# A nanobody against a GAF domain, edit by edit

The target is a GAF domain-containing protein from Liquorilactobacillus, and the sequence here may be just one domain of it. The site spans a short stretch of strand and the loops and helices around it.

Target sequence: MGENNLLLKQLRSLTQGETNLTANLANISAFLYDQLPDLSWSGFYLFDSAEQMLILGPFQGKPACTRIGIGKGVCGQAFQTKQTLIVENVHLFPGHIACDTATNAEIVVPLISSQGASIGVLDLDSRKFGRFKAKDQQFFEQVAQIVENCWN

Starting nanobody: QVQLQESGGGLVQAGGSLRLSCAASGYTVRPYLTGWYRQAPGKEREFVAAIWWDGSTEYADSVKGRFTISRDNAKNTVYLQMNSLKPEDTAVYYCAALLGRGGALRFYWGQGTQVTVSS

The predicted pose of the binder on its target:
């Protein structure tokens, strides 16, 4: 709990004063990947209204799927439902999109603008089954708020 | 407290049929997903069939055309109709539901029901 509060302060400081969204998303992805244990992927998928798809944004980890359909996979479902989705074992999630076959657990947090528009998702993967718990939900939802603030 | 209770398992001869039921309690909204999974001795749990919030369904290739998932919203129950059963279908069958609790969607699991298909 206290460690997570320190990480959030560091993340706010890292993004303070920077107005370029791509730069902030890149740094947030790298910060999470570097500072948290047992992450195999950290990054974003951003909604493209013209294609009606989630498009790969800045990330850390192995190459991933470049496009994800709305309502498809963990990311597409989190985006569509506008709710955080915690998956202890991705291999039991129907329609899971295996961009990295070594992924075993996933948490996806939807990103919502101050006007209620769906922006995209924050996506974290792990090779450790059950890596993400309720306390991780609280932490990553606060990270999502920092991201949403970078959106203006 | 979310609870899922499977029933309808038992012993059946190859070629036979069984209907599994998953009765749910402890929540007031329809799950985003309710699914059936199975685990044979010494094997990992695997996906069998699912029904999404919108009524759309998915099936593992090994059961397509033989198994049918359905939902009765009035009874808060999901069914798995299993036809043309094979010895390879022998497993403990688990019901699982993807539900919102504490602001996030996560899976909740039943205790399982044994299905045994004799040759």
């Amino acid at each position: 709990m206290g460690e997570n509060n320190l990480l959030l302060k560091q993340l706010r400081s890292l993004t303070q004063g920077e107005t370029n969204l791509t730069a902030n998303l890149a740094n947030i992805s790298a910060f999470l990947y570097d500072q948290l244990p047992d992450l195999s992927w950290s990054g974003f998928y951003l909604f493209d209204s013209a294609e009606q798809m989630l498009i790969l944004g800045p990330f850390q980890g192995k190459p991933a799927c470049t496009r994800i359909g709305i309502g498809k996979g963990v990311c597409g479902q989190a985006f569509q439902t506008k709710q955080t989705l915690i998956v202890e074992n991705v291999h039991l999630f129907p329609g899971h999109i295996a961009c990295d076959t070594a992924t075993n657990a996933e948490i996806v947090v939807p990103l919502i603008s101050s006007q209620g528009a769906s922006i995209g998702v924050l996506d974290l993967d792990s090779r450790k089954f059950g890596r993400f718990k309720a306390k991780d939900q609280q932490f990553f939802e606060q990270v999502a708020q920092i991201v949403e603030n970078c959106w203006n | 407290q979310v609870q899922l209770q499977e029933s309808g398992g038992g012993l059946v001869q190859a070629g036979g049929s069984l209907r599994l039921s998953c009765a749910a309690s402890g929540y007031t909204v329809r799950p985003y997903l309710t699914g059936w999974y199975r685990q044979a001795p010494g094997k990992e749990r695997e996906f069998v069939a699912a029904i999404w919030w919108d009524g759309s369904t998915e099936y593992a290739d090994s059961v397509k055309g033989r198994f049918t998932i359905s939902r009765d919203n009035a009874k808060n129950t999901v069914y798995l109709q299993m036809n043309s059963l094979k010895p390879e279908d022998t497993a403990v069958y688990y019901c699982a539901a993807l539900l919102g609790r504490g602001g996030a969607l996560r899976f909740y699991w039943g205790q399982g029901t044994q299905v045994t298909v004799s040759s």

Residues are numbered sequentially along each chain, not by an antibody scheme. Structures and outcomes alike are computed rather than measured, reflecting how a prediction model rates each variant's interface. Each step edits the running best, initially the starting nanobody.

## Around the three binding loops

Step 1 puts tyrosine in place of Gly103 in the binder's CDR3, and the design ranks far lower. The glycine only brushes target Gln83, Thr84, Gln137 and Glu141. With tyrosine, the model cannot place the binder reliably, so crowding by the ring is only an inference. Glycine stays.

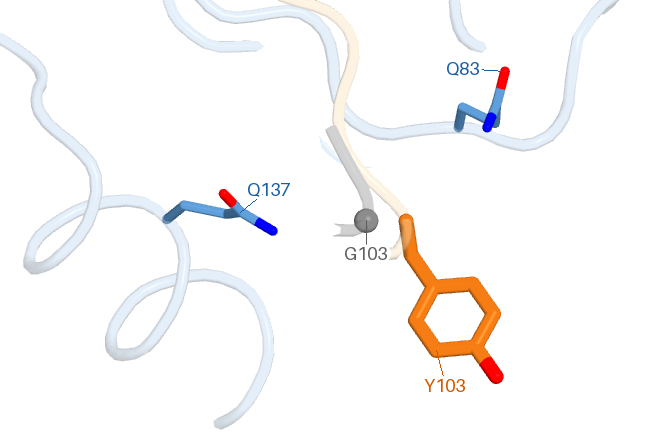
Tyrosine in place of Gly103 near target Gln83 and Gln137, with the old residue gray, the new one orange and the target's residues blue. Throughout, dashed lines are the polar contacts of just the one model drawn; a bond that most other predictions lack is treated as absent in the text.

Step 2 tries aspartate in place of Glu58 in CDR2, and the ranking hardly moves. Glutamate grazes target Pro94 and Gly95, while the shorter aspartate, with the same charge, grazes only Pro94. Little seems to rest on this contact, and glutamate stays.

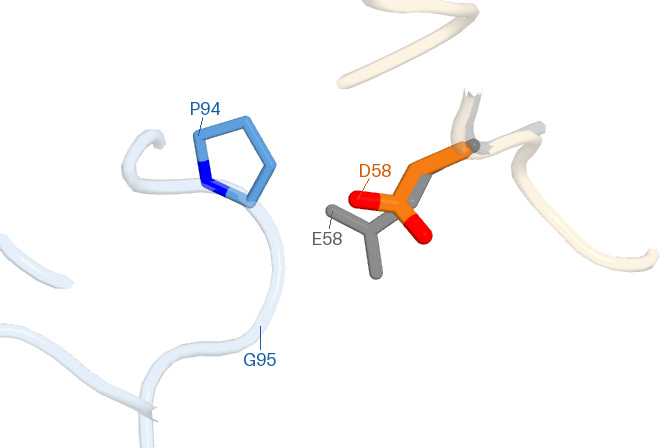
Aspartate in place of Glu58, near target Pro94 and Gly95.

With lysine in place of Tyr32 in CDR1, step 3 makes the modelled interaction stronger. Both side chains rest against target Thr81, but lysine adds a hydrogen bond to target Gln77, while binder Trp52 loses its packing against target Pro94. A flexible chain ending in an amine may suit this polar helix better than a ring. Lys32 joins the running best.

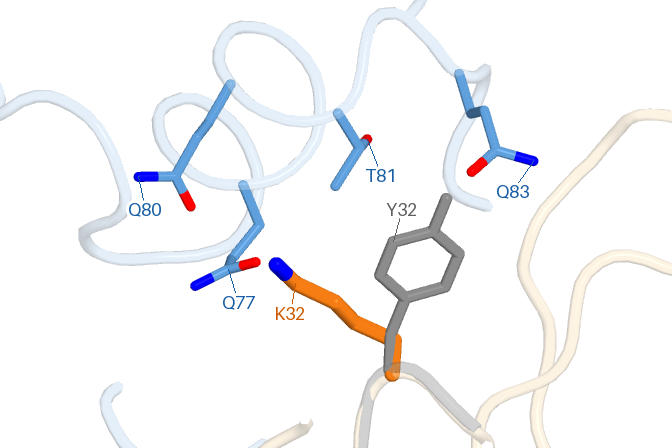
Lysine in place of Tyr32, near target Gln77, Gln80, Thr81 and Gln83.

## The target's strand and the proline loop beside it

Step 4 combines glycine in place of Leu98 with tyrosine in place of Gly103, and ranks far lower. Binder Leu98 had lain against target Leu85, and glycine has no side chain to offer there. The model finds no dependable arrangement, so the share owed to each CDR3 edit is unclear. Neither is kept.

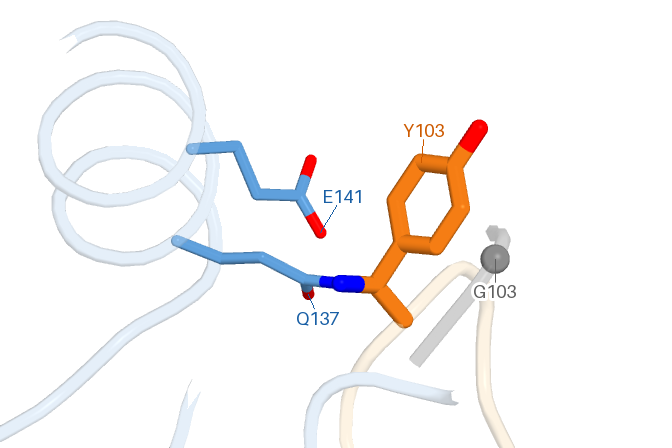
Tyrosine in place of Gly103, near target Gln137 and Glu141.

In step 5, asparagine in place of Gly103 and threonine in place of Ala104 weaken the modelled interaction. Asparagine makes a backbone hydrogen bond with target Thr84 and also bonds to Glu141. Threonine bonds to target Gln137, and binder Lys32 and Trp52 gain contacts too.

The losses may matter more. Alanine's packing against target Thr84 and Ile86 disappears, binder Leu105 loses its packing against target Gln83, and the backbone of binder Gly102 no longer bonds to target Gln137. New hydrogen bonds need not make up for a disturbed fit, and both edits are dropped.

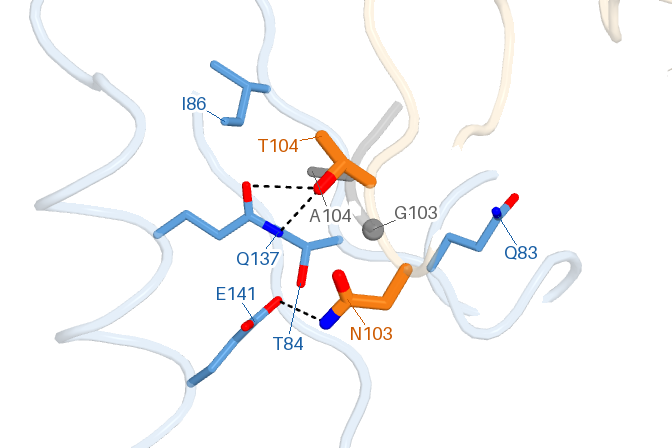
Asparagine in place of Gly103 and threonine in place of Ala104, near target Gln83, Thr84, Ile86, Gln137 and Glu141.

Step 6 returns to aspartate in place of Glu58, now alongside Lys32, and ranks about the same. Again only a faint touch on target Gly95 is lost, and glutamate remains.

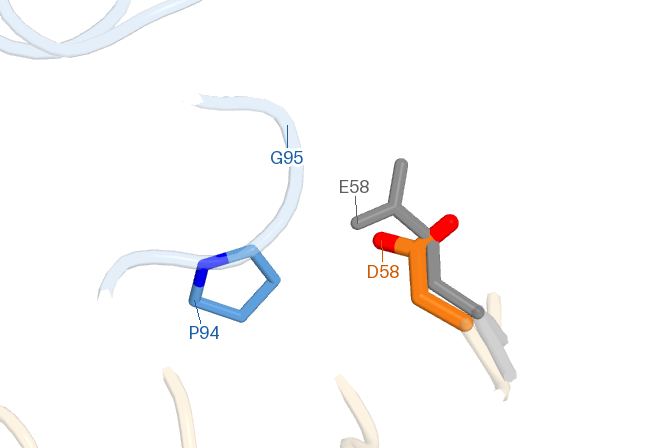
Aspartate in place of Glu58, beside target Pro94 and Gly95.

Tryptophan in place of Leu98, in step 7, makes the modelled interaction much weaker. Leucine provides a compact hydrophobic contact with target Leu85. The double ring may be too bulky there, though the predicted complex is too uncertain to show it. Leucine stays.

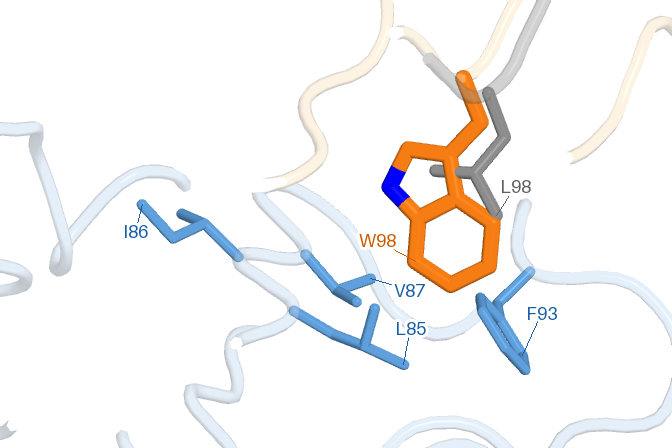
Tryptophan in place of Leu98, near target Leu85, Ile86, Val87 and Phe93.

Step 8 puts isoleucine in place of Leu105 in CDR3 and ranks lower. Either residue nestles against target Thr81, Gln83 and Leu85 and pairs its backbone with those of Thr84 and Ile86. Elsewhere, binder Lys32 gains a hydrogen bond to target Gln80, while binder Gly102 loses its bond to target Gln137. Isoleucine branches closer to the backbone, which may shift the loop. Leucine is retained.

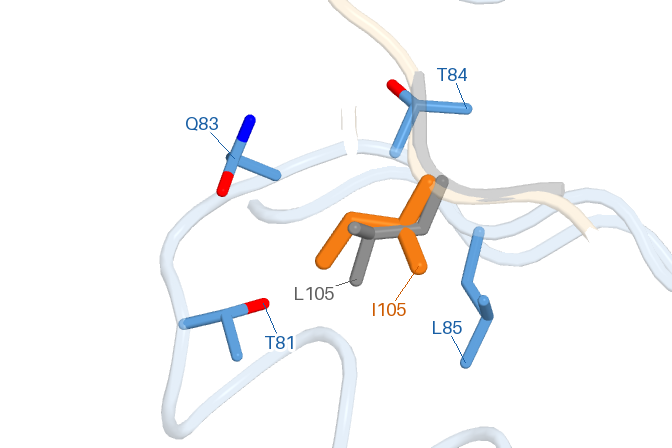
Isoleucine in place of Leu105, near target Thr81, Gln83, Thr84 and Leu85.

With phenylalanine in place of Trp52 in CDR2, step 9 ranks far lower. In the running best, tryptophan leans on target Gln77, whereas phenylalanine meets target Pro94 instead. The smaller ring apparently lacks the reach to engage the helix, and tryptophan stays.

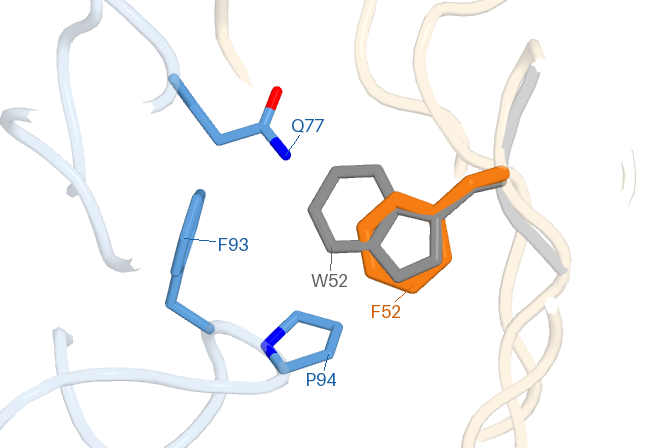
Phenylalanine in place of Trp52, near target Gln77, Phe93 and Pro94.

Step 10 tries tyrosine in place of Ala104, and the modelled interaction gets weaker. Tyrosine keeps alanine's contacts with target Thr84, Ile86 and Gln137 and also reaches Ala134. However, binder Gly102 loses its bond to target Gln137, as in steps 5 and 8, suggesting that the loop's seating matters more than extra surface. Alanine stays.

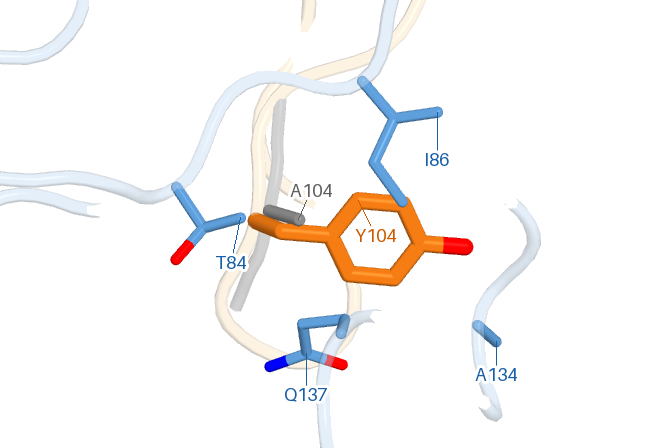
Tyrosine in place of Ala104, near target Thr84, Ile86, Ala134 and Gln137.

## CDR3 beside target Gln83

Step 11 puts serine in place of Gly100, and the design ranks higher. Glycine only skims target Gln83, whereas serine forms a hydrogen bond with it. The small hydroxyl probably finds a polar partner without disturbing neighbouring contacts. Ser100 is carried forward.

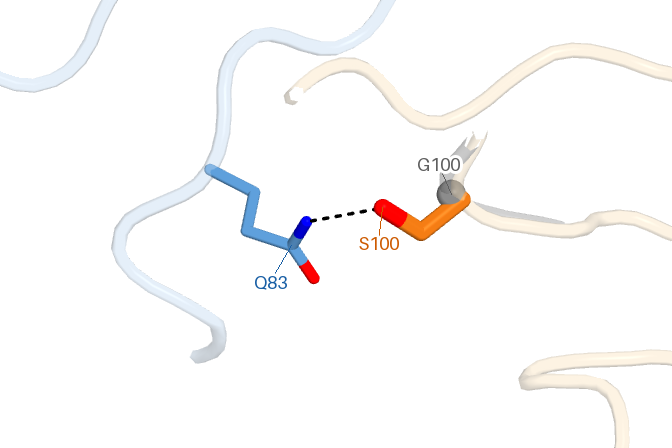
Serine in place of Gly100, near target Gln83.

Step 12 revisits tyrosine in place of Gly103, and the modelled interaction gets much weaker. Tyrosine makes the same glancing contacts as glycine, with target Gln83, Thr84, Gln137 and Glu141, so these do not explain the drop. The loop may need glycine's unusual backbone freedom. The edit is discarded.

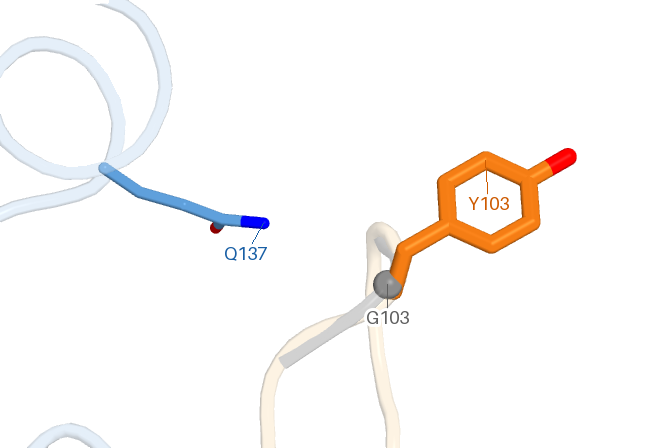
Tyrosine in place of Gly103, near target Gln137.

Threonine in place of Ser100 leaves the ranking essentially unchanged in step 13. It keeps the hydrogen bond to target Gln83 and adds packing against that residue. The shared hydroxyl seems to be what counts, and serine remains.

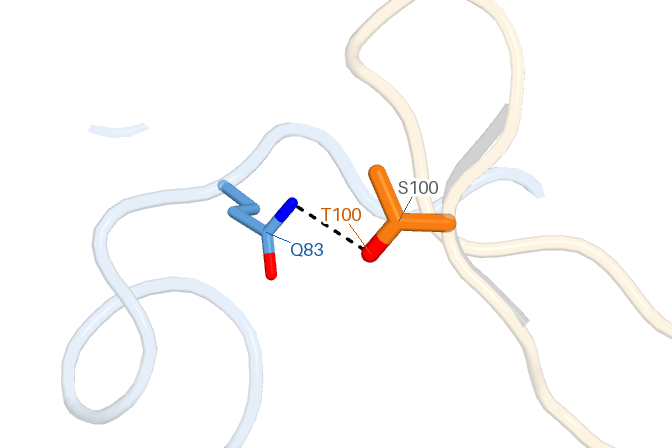
Threonine in place of Ser100, near target Gln83.

Step 14, histidine in place of Gly103, ranks lower. The light contacts with the target are unchanged and offer no explanation. The cost is smaller than with tyrosine but fits the same inferred need for a small, flexible residue. Glycine stays.

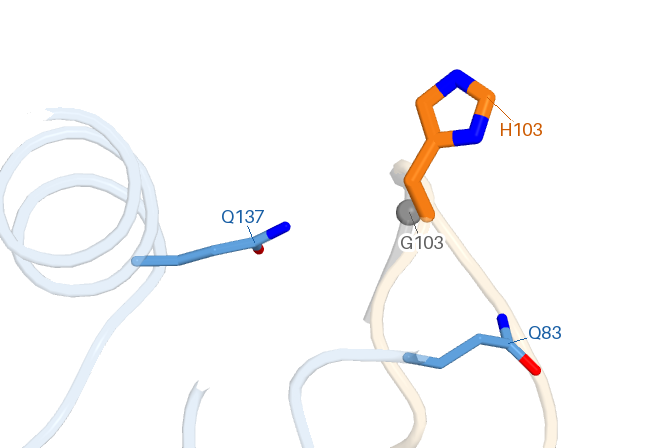
Histidine in place of Gly103, near target Gln83 and Gln137.

## CDR1 and CDR2

In step 15, serine in place of Val29 in CDR1 and serine in place of Trp53 in CDR2 strengthen the modelled interaction. Neither position touches the target consistently, before or after, so contacts do not explain the gain. Smaller polar residues might let the loops settle differently, but neither edit can be credited alone. Both enter the running best.

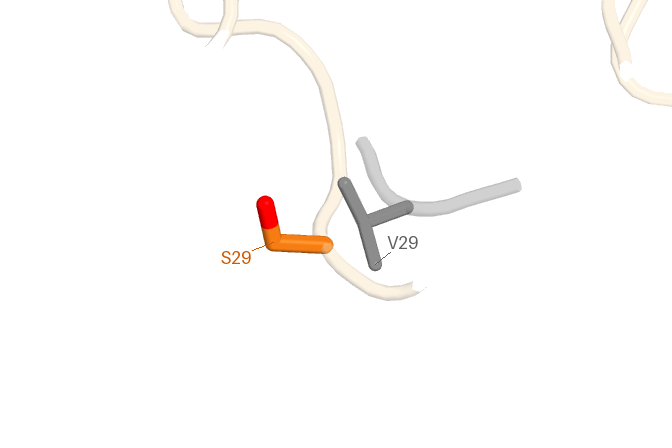
Serine in place of Val29, with no target residue close enough to be drawn.

Step 16 puts aspartate in place of Trp52 and ranks far lower. Tryptophan now spans target Gln77, Phe93 and Pro94, while the short, charged aspartate holds no lasting contact. Together with the phenylalanine result, this suggests a need for a broad aromatic surface. Tryptophan is retained.

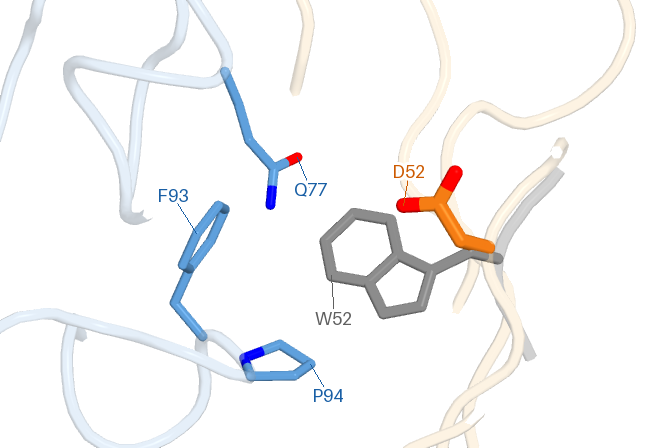
Aspartate in place of Trp52, near target Gln77, Phe93 and Pro94.

Step 17 pairs tyrosine in place of Lys32 with aspartate in place of Glu58, and the modelled interaction gets weaker. Tyrosine keeps the contact with target Thr81 and adds a hydrogen bond to Gln83, while aspartate loosens the packing that glutamate now makes against target Pro94. Earlier single edits point to the tyrosine, though this pair cannot settle it. Lys32 no longer bonds to target Gln77 in the running best, so that bond may not be why lysine is favored. Neither edit is kept.

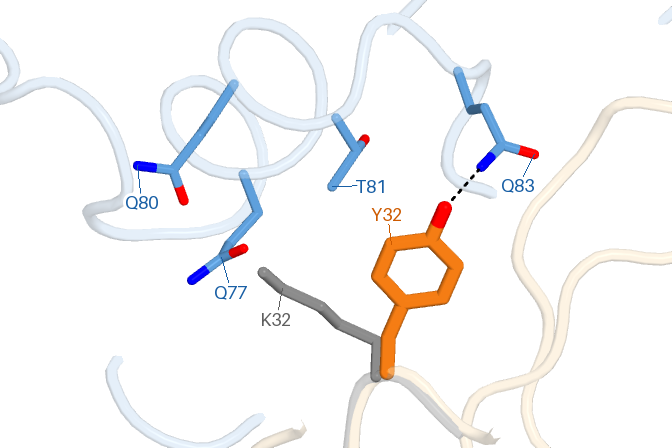
Tyrosine in place of Lys32, near target Gln77, Gln80, Thr81 and Gln83.

## The whole interface

The best design overall comes from step 15. It carries Ser29, Lys32, Ser53 and Ser100, ranks far higher than the start, and has a confidently predicted interface.

Final sequence: QVQLQESGGGLVQAGGSLRLSCAASGYTSRPKLTGWYRQAPGKEREFVAAIWSDGSTEYADSVKGRFTISRDNAKNTVYLQMNSLKPEDTAVYYCAALLSRGGALRFYWGQGTQVTVSS

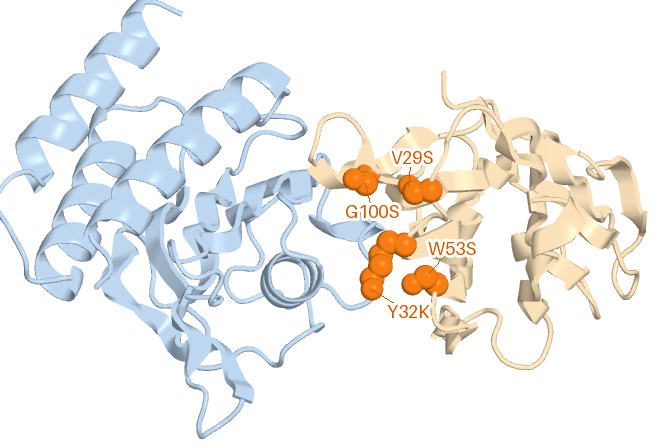
The final complex, with the target pale blue, the binder pale orange and the side chains that differ from the start as orange spheres.

The predictions favor a CDR3 fitted closely along target Thr84 to Ile86. On the binder, that means leucines at 98 and 105 against target Leu85, backbone pairing through 105, alanine at 104 and glycine at 103. They also favor binder Gly102 bonding to target Gln137, and a small hydroxyl side chain at 100 for target Gln83.

The target's Leu92 to Pro94 stretch is covered by binder Leu33, Tyr37, Phe47, Ala50, Phe107 and Trp109, all untested here, along with Trp52 and Glu58. The predictions prefer tryptophan at 52, lysine over tyrosine at 32, and the serine pair at 29 and 53, while either acid at 58 fares similarly in single edits. They disfavor rings at 103, more bulk at 98 or 104, isoleucine at 105, and a smaller side chain at 52.